# Designing a minibinder against a bacterial MGMT family protein

The target is a bacterial member of the MGMT family, a group associated with alkylation damage in DNA.

Target sequence: MSWDPVYKLVKQIPRGRVTTYGALAKALRLRGGARTAGRALAATPTGRGIPWHRVVGDRGKLLIPEPYASLQRKLLESEGVKIVEFRVDFAKHGWTPKGAAKKAKRNVGGKKKKTR

The starting binder has 93 residues: NNESESISADISRLREALEIIEELFKENNEESFRKAKEIAEALFPAMTHVMKARGASEETLKRIEELIRKLMNLKPGDTSFYEIIDELFALLQ

In silico complex, binder last:
Amino acid sequence: MSWDPVYKLVKQIPRGRVTTYGALAKALRLRGGARTAGRALAATPTGRGIPWHRVVGDRGKLLIPEPYASLQRKLLESEGVKIVEFRVDFAKHGWTPKGAAKKAKRNVGGKKKKTR
Amino acid sequence: NNESESISADISRLREALEIIEELFKENNEESFRKAKEIAEALFPAMTHVMKARGASEETLKRIEELIRKLMNLKPGDTSFYEIIDELFALLQ
Repeated sequence: MSWDPVYKLVKQIPRGRVTTYGALAKALRLRGGARTAGRALAATPTGRGIPWHRVVGDRGKLLIPEPYASLQRKLLESEGVKIVEFRVDFAKHGWTPKGAAKKAKRNVGGKKKKTR
Repeated sequence: NNESESISADISRLREALEIIEELFKENNEESFRKAKEIAEALFPAMTHVMKARGASEETLKRIEELIRKLMNLKPGDTSFYEIIDELFALLQ
């Protein structure tokens, strides 16, 4: 089976931007939420150009343990992303998948993201 | 986050980083070489970690260090990064 929808969405993350495992899971309605998105990235086939480094944890935290956290940091810094104490400034560098932004339309009977 | 412990996930991450390093060297200018070298410097301990976990010999670990050092010494115009990176890929097989 295919994690291709996850990889396709991750490839849309612009250089210099990051998204979260949770945002990916919401955009794709993955059962298991952020954990499932993490498993998909852990199964990334080689040679697909999947920018795994652009996916971070909640509030911009780099969740992968050392020595890979430092590698992720340098990959992001090469794209102009500033990182302090292994946390990306999400206000400056955050990116939300378009599908996640439109979830409220599909859930007409559900809660709206706008509390107004 | 459950992918951090898998050797397979680690290999995939290292290979993607090598691809990014190669693309930066292909851009062939001072800034891209600097970026490529910074990533390569961070790659070295990560690759060493994975290769030790796979039982790599001291000879193999020394070769990885030598290859990274060669990348660190490259200047714009030098195309030897192709051969160096190909060998790093082969070591990750």

The target's site includes helical residues Leu41 to Ala43, a loop running from Thr44 to His53, Ile64, and a helical stretch from Pro67 to Glu79. The binder meets it with helices 1 and 2. All complexes here are computer models, and all binding outcomes are predictions rather than measurements. Each mutant is made from the running best and compared with it, and every change refers to the binder.

## The surface around target Trp52 and Tyr68

What happens when S4V, R13Y and I20F in helix 1 join A46Y in helix 2? The mutant is predicted to impair binding severely. Binder Ser4 has no lasting contact, but Arg13 normally lies against target Trp52 and Ile64, Ile20 against Leu75, and Ala46 against Pro67 and Tyr68. The mutant cannot be placed reliably. The new rings may crowd the interface, though no single change can be blamed.

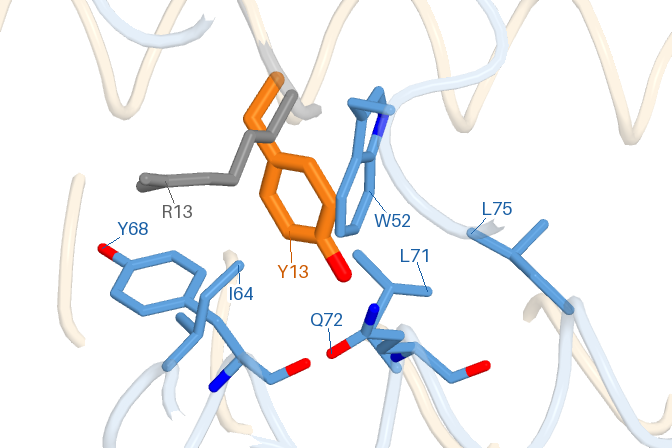
R13Y is overlaid on the earlier design's pose near target Trp52, Ile64 and Tyr68, with the old side chain gray, the new one orange and target residues blue. Dashes in these pictures mark polar contacts in a single prediction; the description keeps to bonds found in a majority of the models.

How does A46E fare alone? Predicted affinity decreases sharply. Binder Glu46 keeps alanine's neighbors, reaches target Leu71 and hydrogen-bonds to the Tyr68 backbone, but its negative charge sits near target Glu66. Binder His49 and Val50 also lose Tyr68. Repulsion and added bulk probably outweigh the new bond.

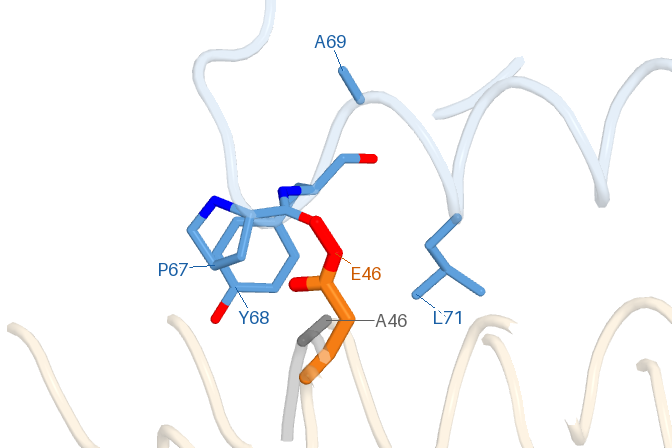
A46E is shown with target Pro67, Tyr68 and Leu71.

What about D10M, R13I and A17L in helix 1, together with A46W? This mutant comes out far behind in the prediction, with no dependable binding arrangement. In the running best, binder Asp10 hydrogen-bonds to target Tyr68, and Ala17 rests against Leu71 and Leu75. Enlarging both alanines may hold the helices off the target, but the changes at 10 and 13 confound that reading.

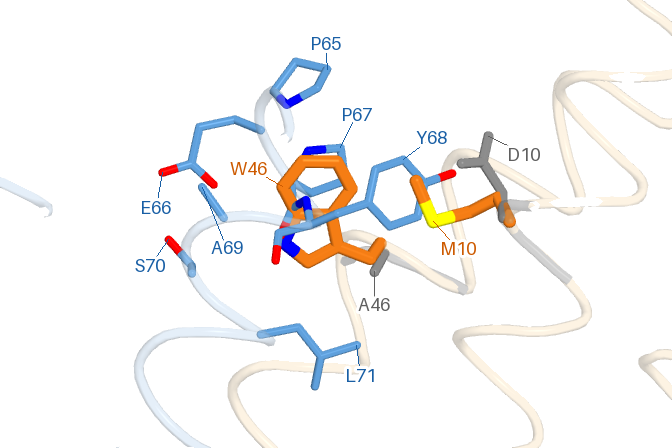
A46W and D10M are overlaid on the earlier design's pose beside target Pro67, Tyr68 and Leu71.

What does H49L do in helix 2? Predicted binding is essentially unchanged. Binder His49 touches target Pro67 and Tyr68, whereas leucine keeps only Pro67. Elsewhere, binder Glu16 loses its packing with Ile50, and Glu38 nears target Glu77. The histidine ring appears dispensable.

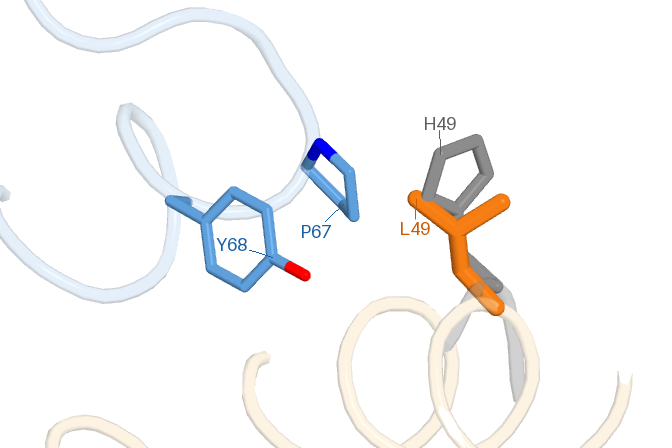
H49L is shown with target Pro67 and Tyr68.

How does the charge reversal R13E turn out? It is expected to hurt greatly. Binder Glu13 still touches target Trp52 and hydrogen-bonds to it through its own backbone, but no longer reaches Ile64. Arginine's length probably matters, and its positive charge may suit the aromatic tryptophan better.

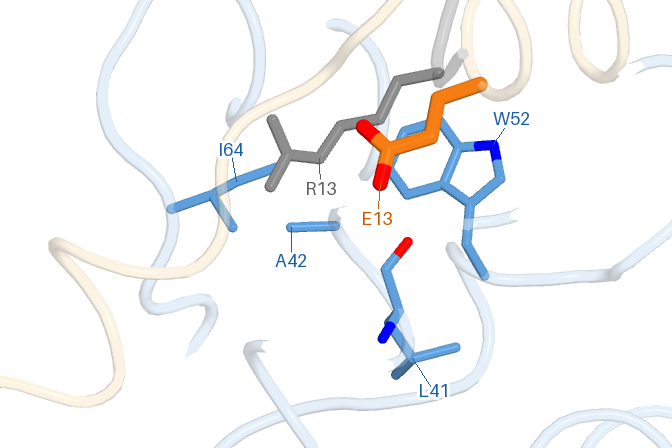
R13E is shown with target Leu41, Trp52 and Ile64.

What follows from E19Q in helix 1 with K35V, L43W and A46W in helix 2? A large decrease in affinity is predicted. Binder position 19 loses its faint contact with the target loop, and Val35 lacks lysine's hydrogen bond to the target Ser78 backbone. Binder Trp43 retains target Leu71, and Trp46 adds a hydrogen bond to Tyr68. However, binder Ala17 loses Leu75, and His49 loses Pro67 and Tyr68, suggesting that the tryptophans wedge the surfaces apart.

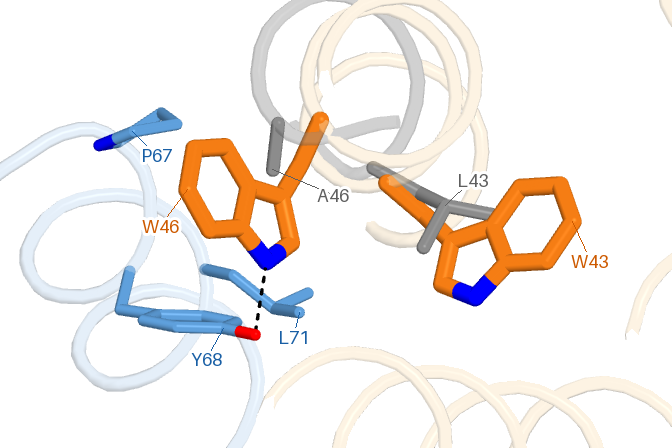
A46W and L43W are shown with target Pro67, Tyr68 and Leu71.

## The target's Thr44 loop and neighboring helix

What is the effect of S8Q in helix 1? It is predicted to improve binding, and the mutant becomes the running best. Binder Ser8 has no regular partner, while the longer glutamine just grazes target Thr46. Binder Ser12 now hydrogen-bonds to the backbone of target Pro45, having started at Thr44. These small shifts explain little, though glutamine's greater preference for helices could contribute.

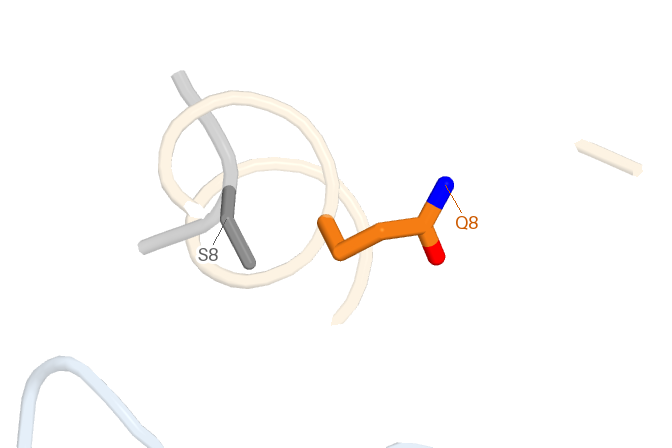
S8Q is shown with no target residue near enough to draw.

One turn along, what does S12Y do? It comes out level in the prediction. Binder Tyr12 gives up serine's hydrogen bond and lies against target Thr44 and Pro45. There seems to be room for a ring, whose packing may offset the lost bond.

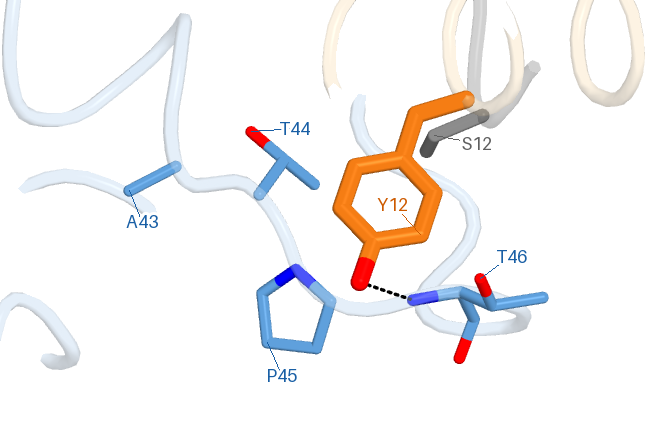
S12Y is shown with target Thr44, Pro45 and Thr46.

How does A42V in helix 2 compare? It is expected to hurt. Binder Val42 keeps alanine's contacts with target Leu71 and Lys74 and adds Ser70. Extra contact need not mean a better fit: branched valine may crowd this spot, and it favors helices less than alanine does.

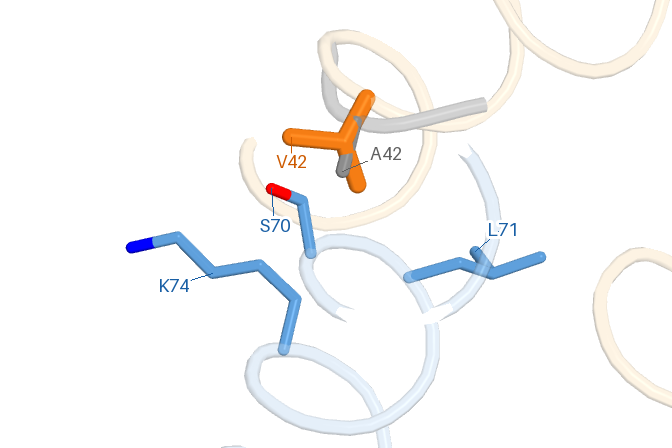
A42V is shown with target Ser70, Leu71 and Lys74.

What comes of S12A and E16V in helix 1 with L61F and E65D in helix 3? Predicted affinity increases, and all four changes enter the running best. Binder Ala12 trades a hydrogen bond for packing against target Thr44 and Thr46. Val16 meets target Gly49 and Trp52, where glutamate touched Ile50 and hydrogen-bonded to Trp52. Binder Arg13 gains a bond to the Leu41 backbone and regains Ile64, while Ala9 shifts from target Ala42 to Ala43.

Neither helix 3 position engages the target. Compact nonpolar groups may seat helix 1 better against the loop, but no change is isolated.

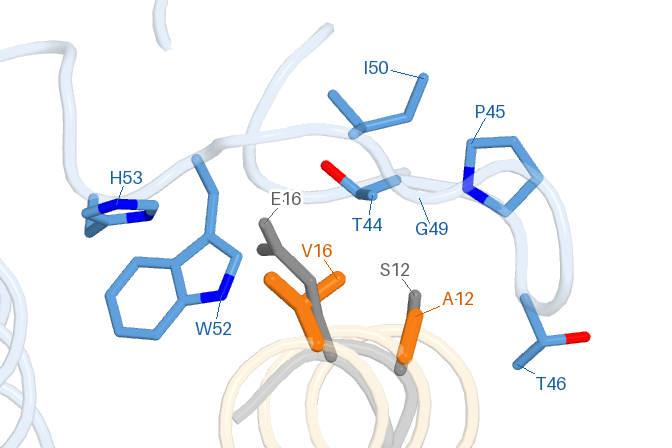
E16V and S12A are shown with target Thr44, Thr46, Gly49 and Trp52.

## From target Tyr68 across to Leu75

What happens with A9L and V16I in helix 1 plus A46W and H49Y in helix 2? The mutant falls far behind in the prediction. Binder Leu9 moves to target Ala42, Ile16 adds Ile50, and Trp46 hydrogen-bonds to the Pro67 backbone. But binder Tyr49 leaves the target, and Arg13 and Lys35 lose their bonds to the Leu41 and Ser78 backbones. Bulk at 46 is again a suspect, though an unproven one.

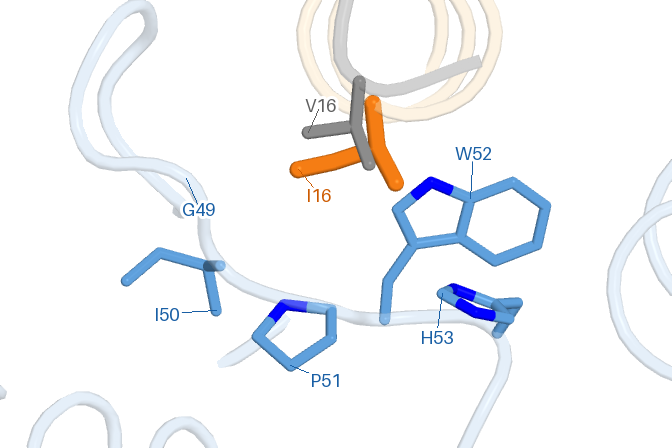
V16I is shown with target Gly49, Ile50 and Trp52.

What does D10M do by itself? No real change in binding is predicted. Binder Met10 still leans on target Tyr68, without aspartate's hydrogen bond. Binder Ala9 and Val50 pick up target Ala42 and Tyr68, while Arg13 loses its Leu41 bond. Nonpolar contact seems an adequate substitute here.

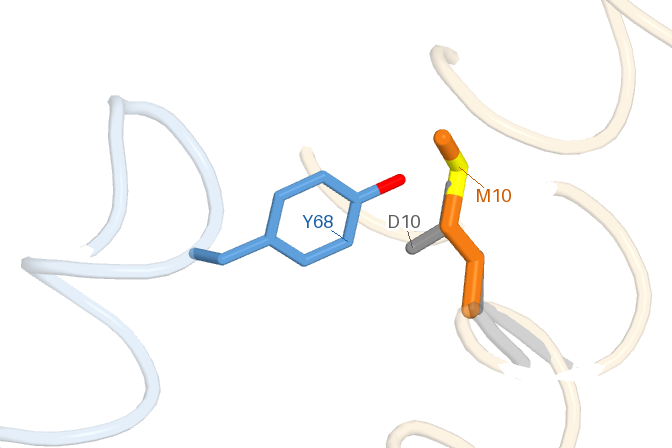
D10M is shown with target Tyr68.

How does A53N in helix 2 fare? It is expected neither to help nor to hurt. Neither side chain has a lasting target contact, so the added amide apparently finds no partner. Binder Ala9 loses target Ala43 at no evident cost.

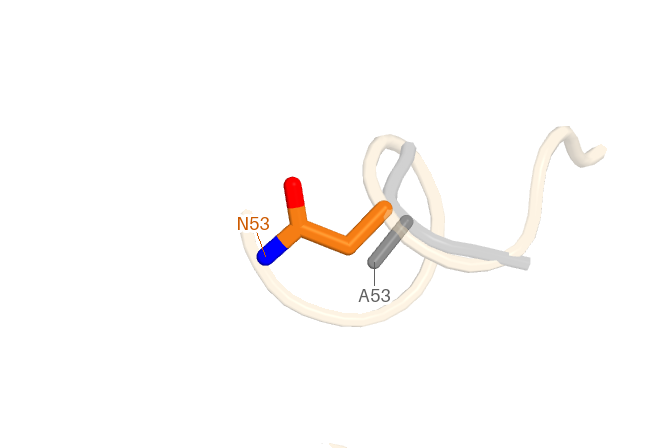
A53N is shown with no target residue close enough to include.

And A17L on its own? It is predicted to impair binding severely. Binder Ala17 fits against target Leu71 and Leu75, but with leucine the complex has no reliable arrangement. A hydrophobic neighborhood evidently does not guarantee room for a larger hydrophobic group. This change could also account for the earlier result with D10M, R13I and A46W.

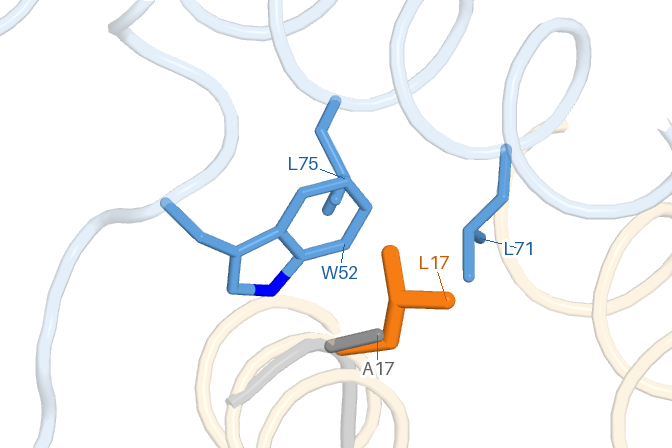
A17L is overlaid on the earlier design's pose near target Trp52, Leu71 and Leu75.

A turn further on, what about I20M? Predicted affinity holds about steady. Binder Met20 keeps isoleucine's contact with target Leu75 and extends to His53 and Glu79. The flexible chain appears to fit, but its extra reach brings no clear benefit.

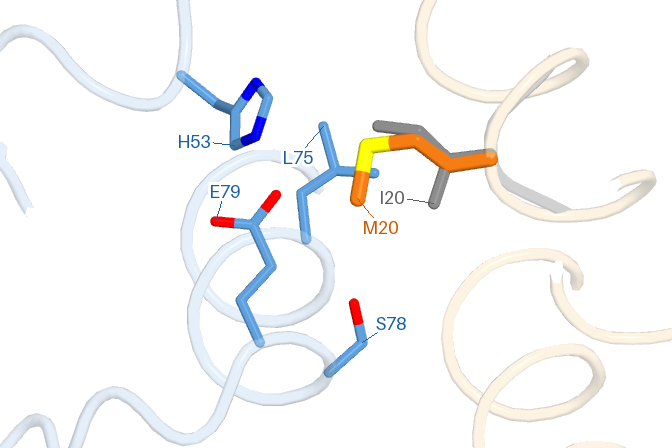
I20M is shown with target His53, Leu75 and Glu79.

## Both ends of the site, near target Leu41 and Ser78

What results from Q8S, A9E, D10N and R13M, all in helix 1? Predicted affinity decreases. Binder Ser8 loses glutamine's light touch on the loop, Glu9 shifts to target Ala42, and Asn10 meets Tyr68 without a hydrogen bond. Binder Met13 keeps Trp52 and adds Tyr68, but loses Ile64 and the Leu41 bond. Undoing S8Q and removing arginine may both contribute.

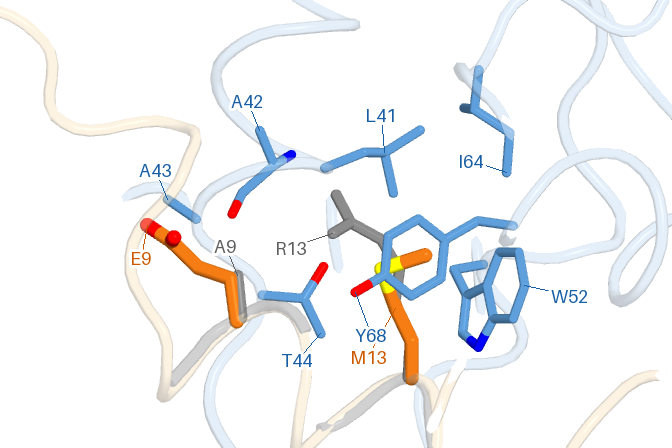
R13M and A9E are shown with target Leu41, Ala42, Trp52 and Ile64.

What is the effect of E38Q in helix 2? The prediction is about even. Binder Glu38 lies near the similarly charged target Glu77, whereas neutral glutamine only brushes Lys74. Any repulsion is probably weak, perhaps screened by water.

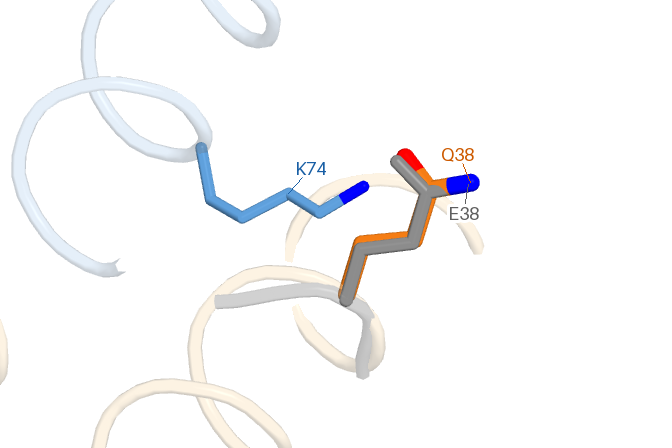
E38Q is shown with target Lys74.

How do E3R and E22Q in helix 1, I39V in helix 2 and P76V in a loop fare together? Predicted binding stays much the same. Of these binder positions only 39 engages the target, and the shorter valine keeps Lys74 and Leu75 while losing Ser78. Binder Glu27 gains a salt bridge to target Arg15. The effects may be small or may cancel.

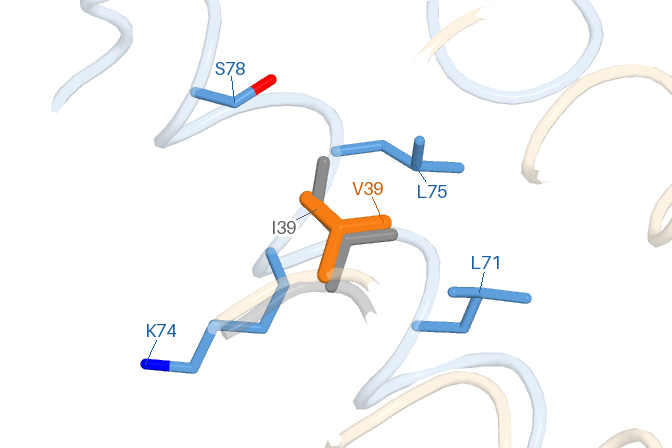
I39V is shown with target Lys74, Leu75 and Ser78.

What about A9E, R13H, R15K and V16A in helix 1? Together they are expected to hurt greatly. Binder Glu9 moves to target Ala42, and Lys15 meets Thr46 more fully than arginine does. His13 keeps the hydrogen bonds to target Leu41 and Trp52 but misses Ile64, and Ala16 only skims Ile50 and Trp52. Binder Ala12 also loses Thr44. Shortening both 13 and 16 plausibly leaves the surface around Trp52 poorly covered.

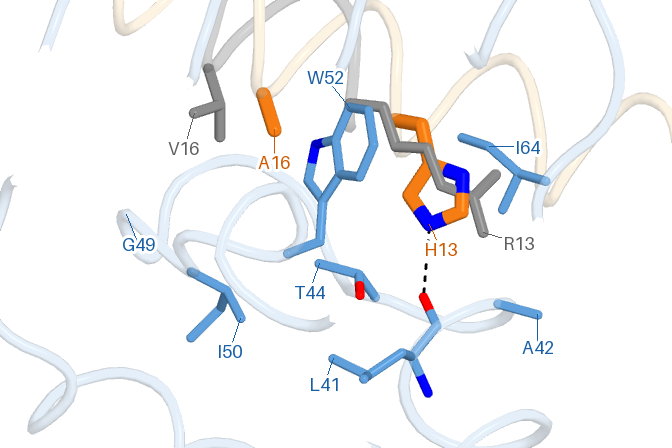
R13H and V16A are shown with target Leu41, Ile50, Trp52 and Ile64.

## The whole interface

The overall best design carries S8Q, S12A, E16V, L61F and E65D. It comes out ahead of the start in the prediction, with a confidently modeled interface.

Final sequence: NNESESIQADIARLRVALEIIEELFKENNEESFRKAKEIAEALFPAMTHVMKARGASEETFKRIDELIRKLMNLKPGDTSFYEIIDELFALLQ

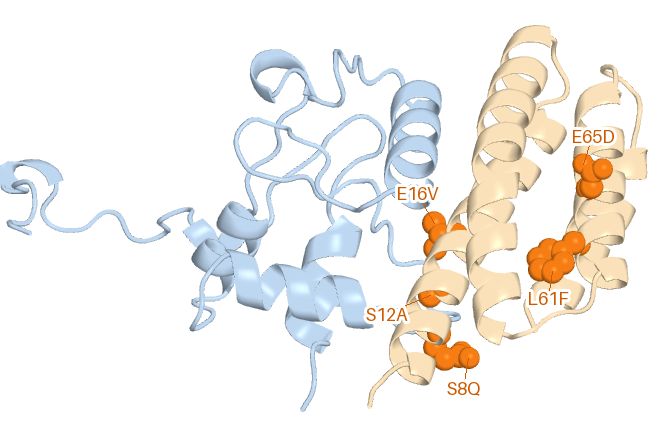
The final complex is shown with the target pale blue, the binder pale orange and the side chains that differ from the start as orange spheres.

The predictions favor a long arginine at binder position 13, spanning target Trp52 and Ile64. Glutamate there is strongly disfavored, and every mixed mutant that replaces the arginine also falls behind. Along the target loop, they favor binder Gln8 and the pairing of Ala12 with Val16, although that pair's benefit is seen only alongside the helix 3 changes.

They also favor alanine at binder positions 17, 42 and 46, facing target Leu71, Leu75, Lys74, Pro67 and Tyr68. Nonpolar binder residues at 20, 39 and 43 complete this patch, and Lys35 bonds to the target Ser78 backbone. Binder positions 10, 12, 20, 38, 49 and 53 each accept a substitution with little predicted effect.

The main things to avoid in the binder are extra bulk at 17 and 42, and an acid at 46 near target Glu66. Aromatic rings at 46 are suspect too, though tested only in combination. In these models, a close fit appears to count for more than added contacts.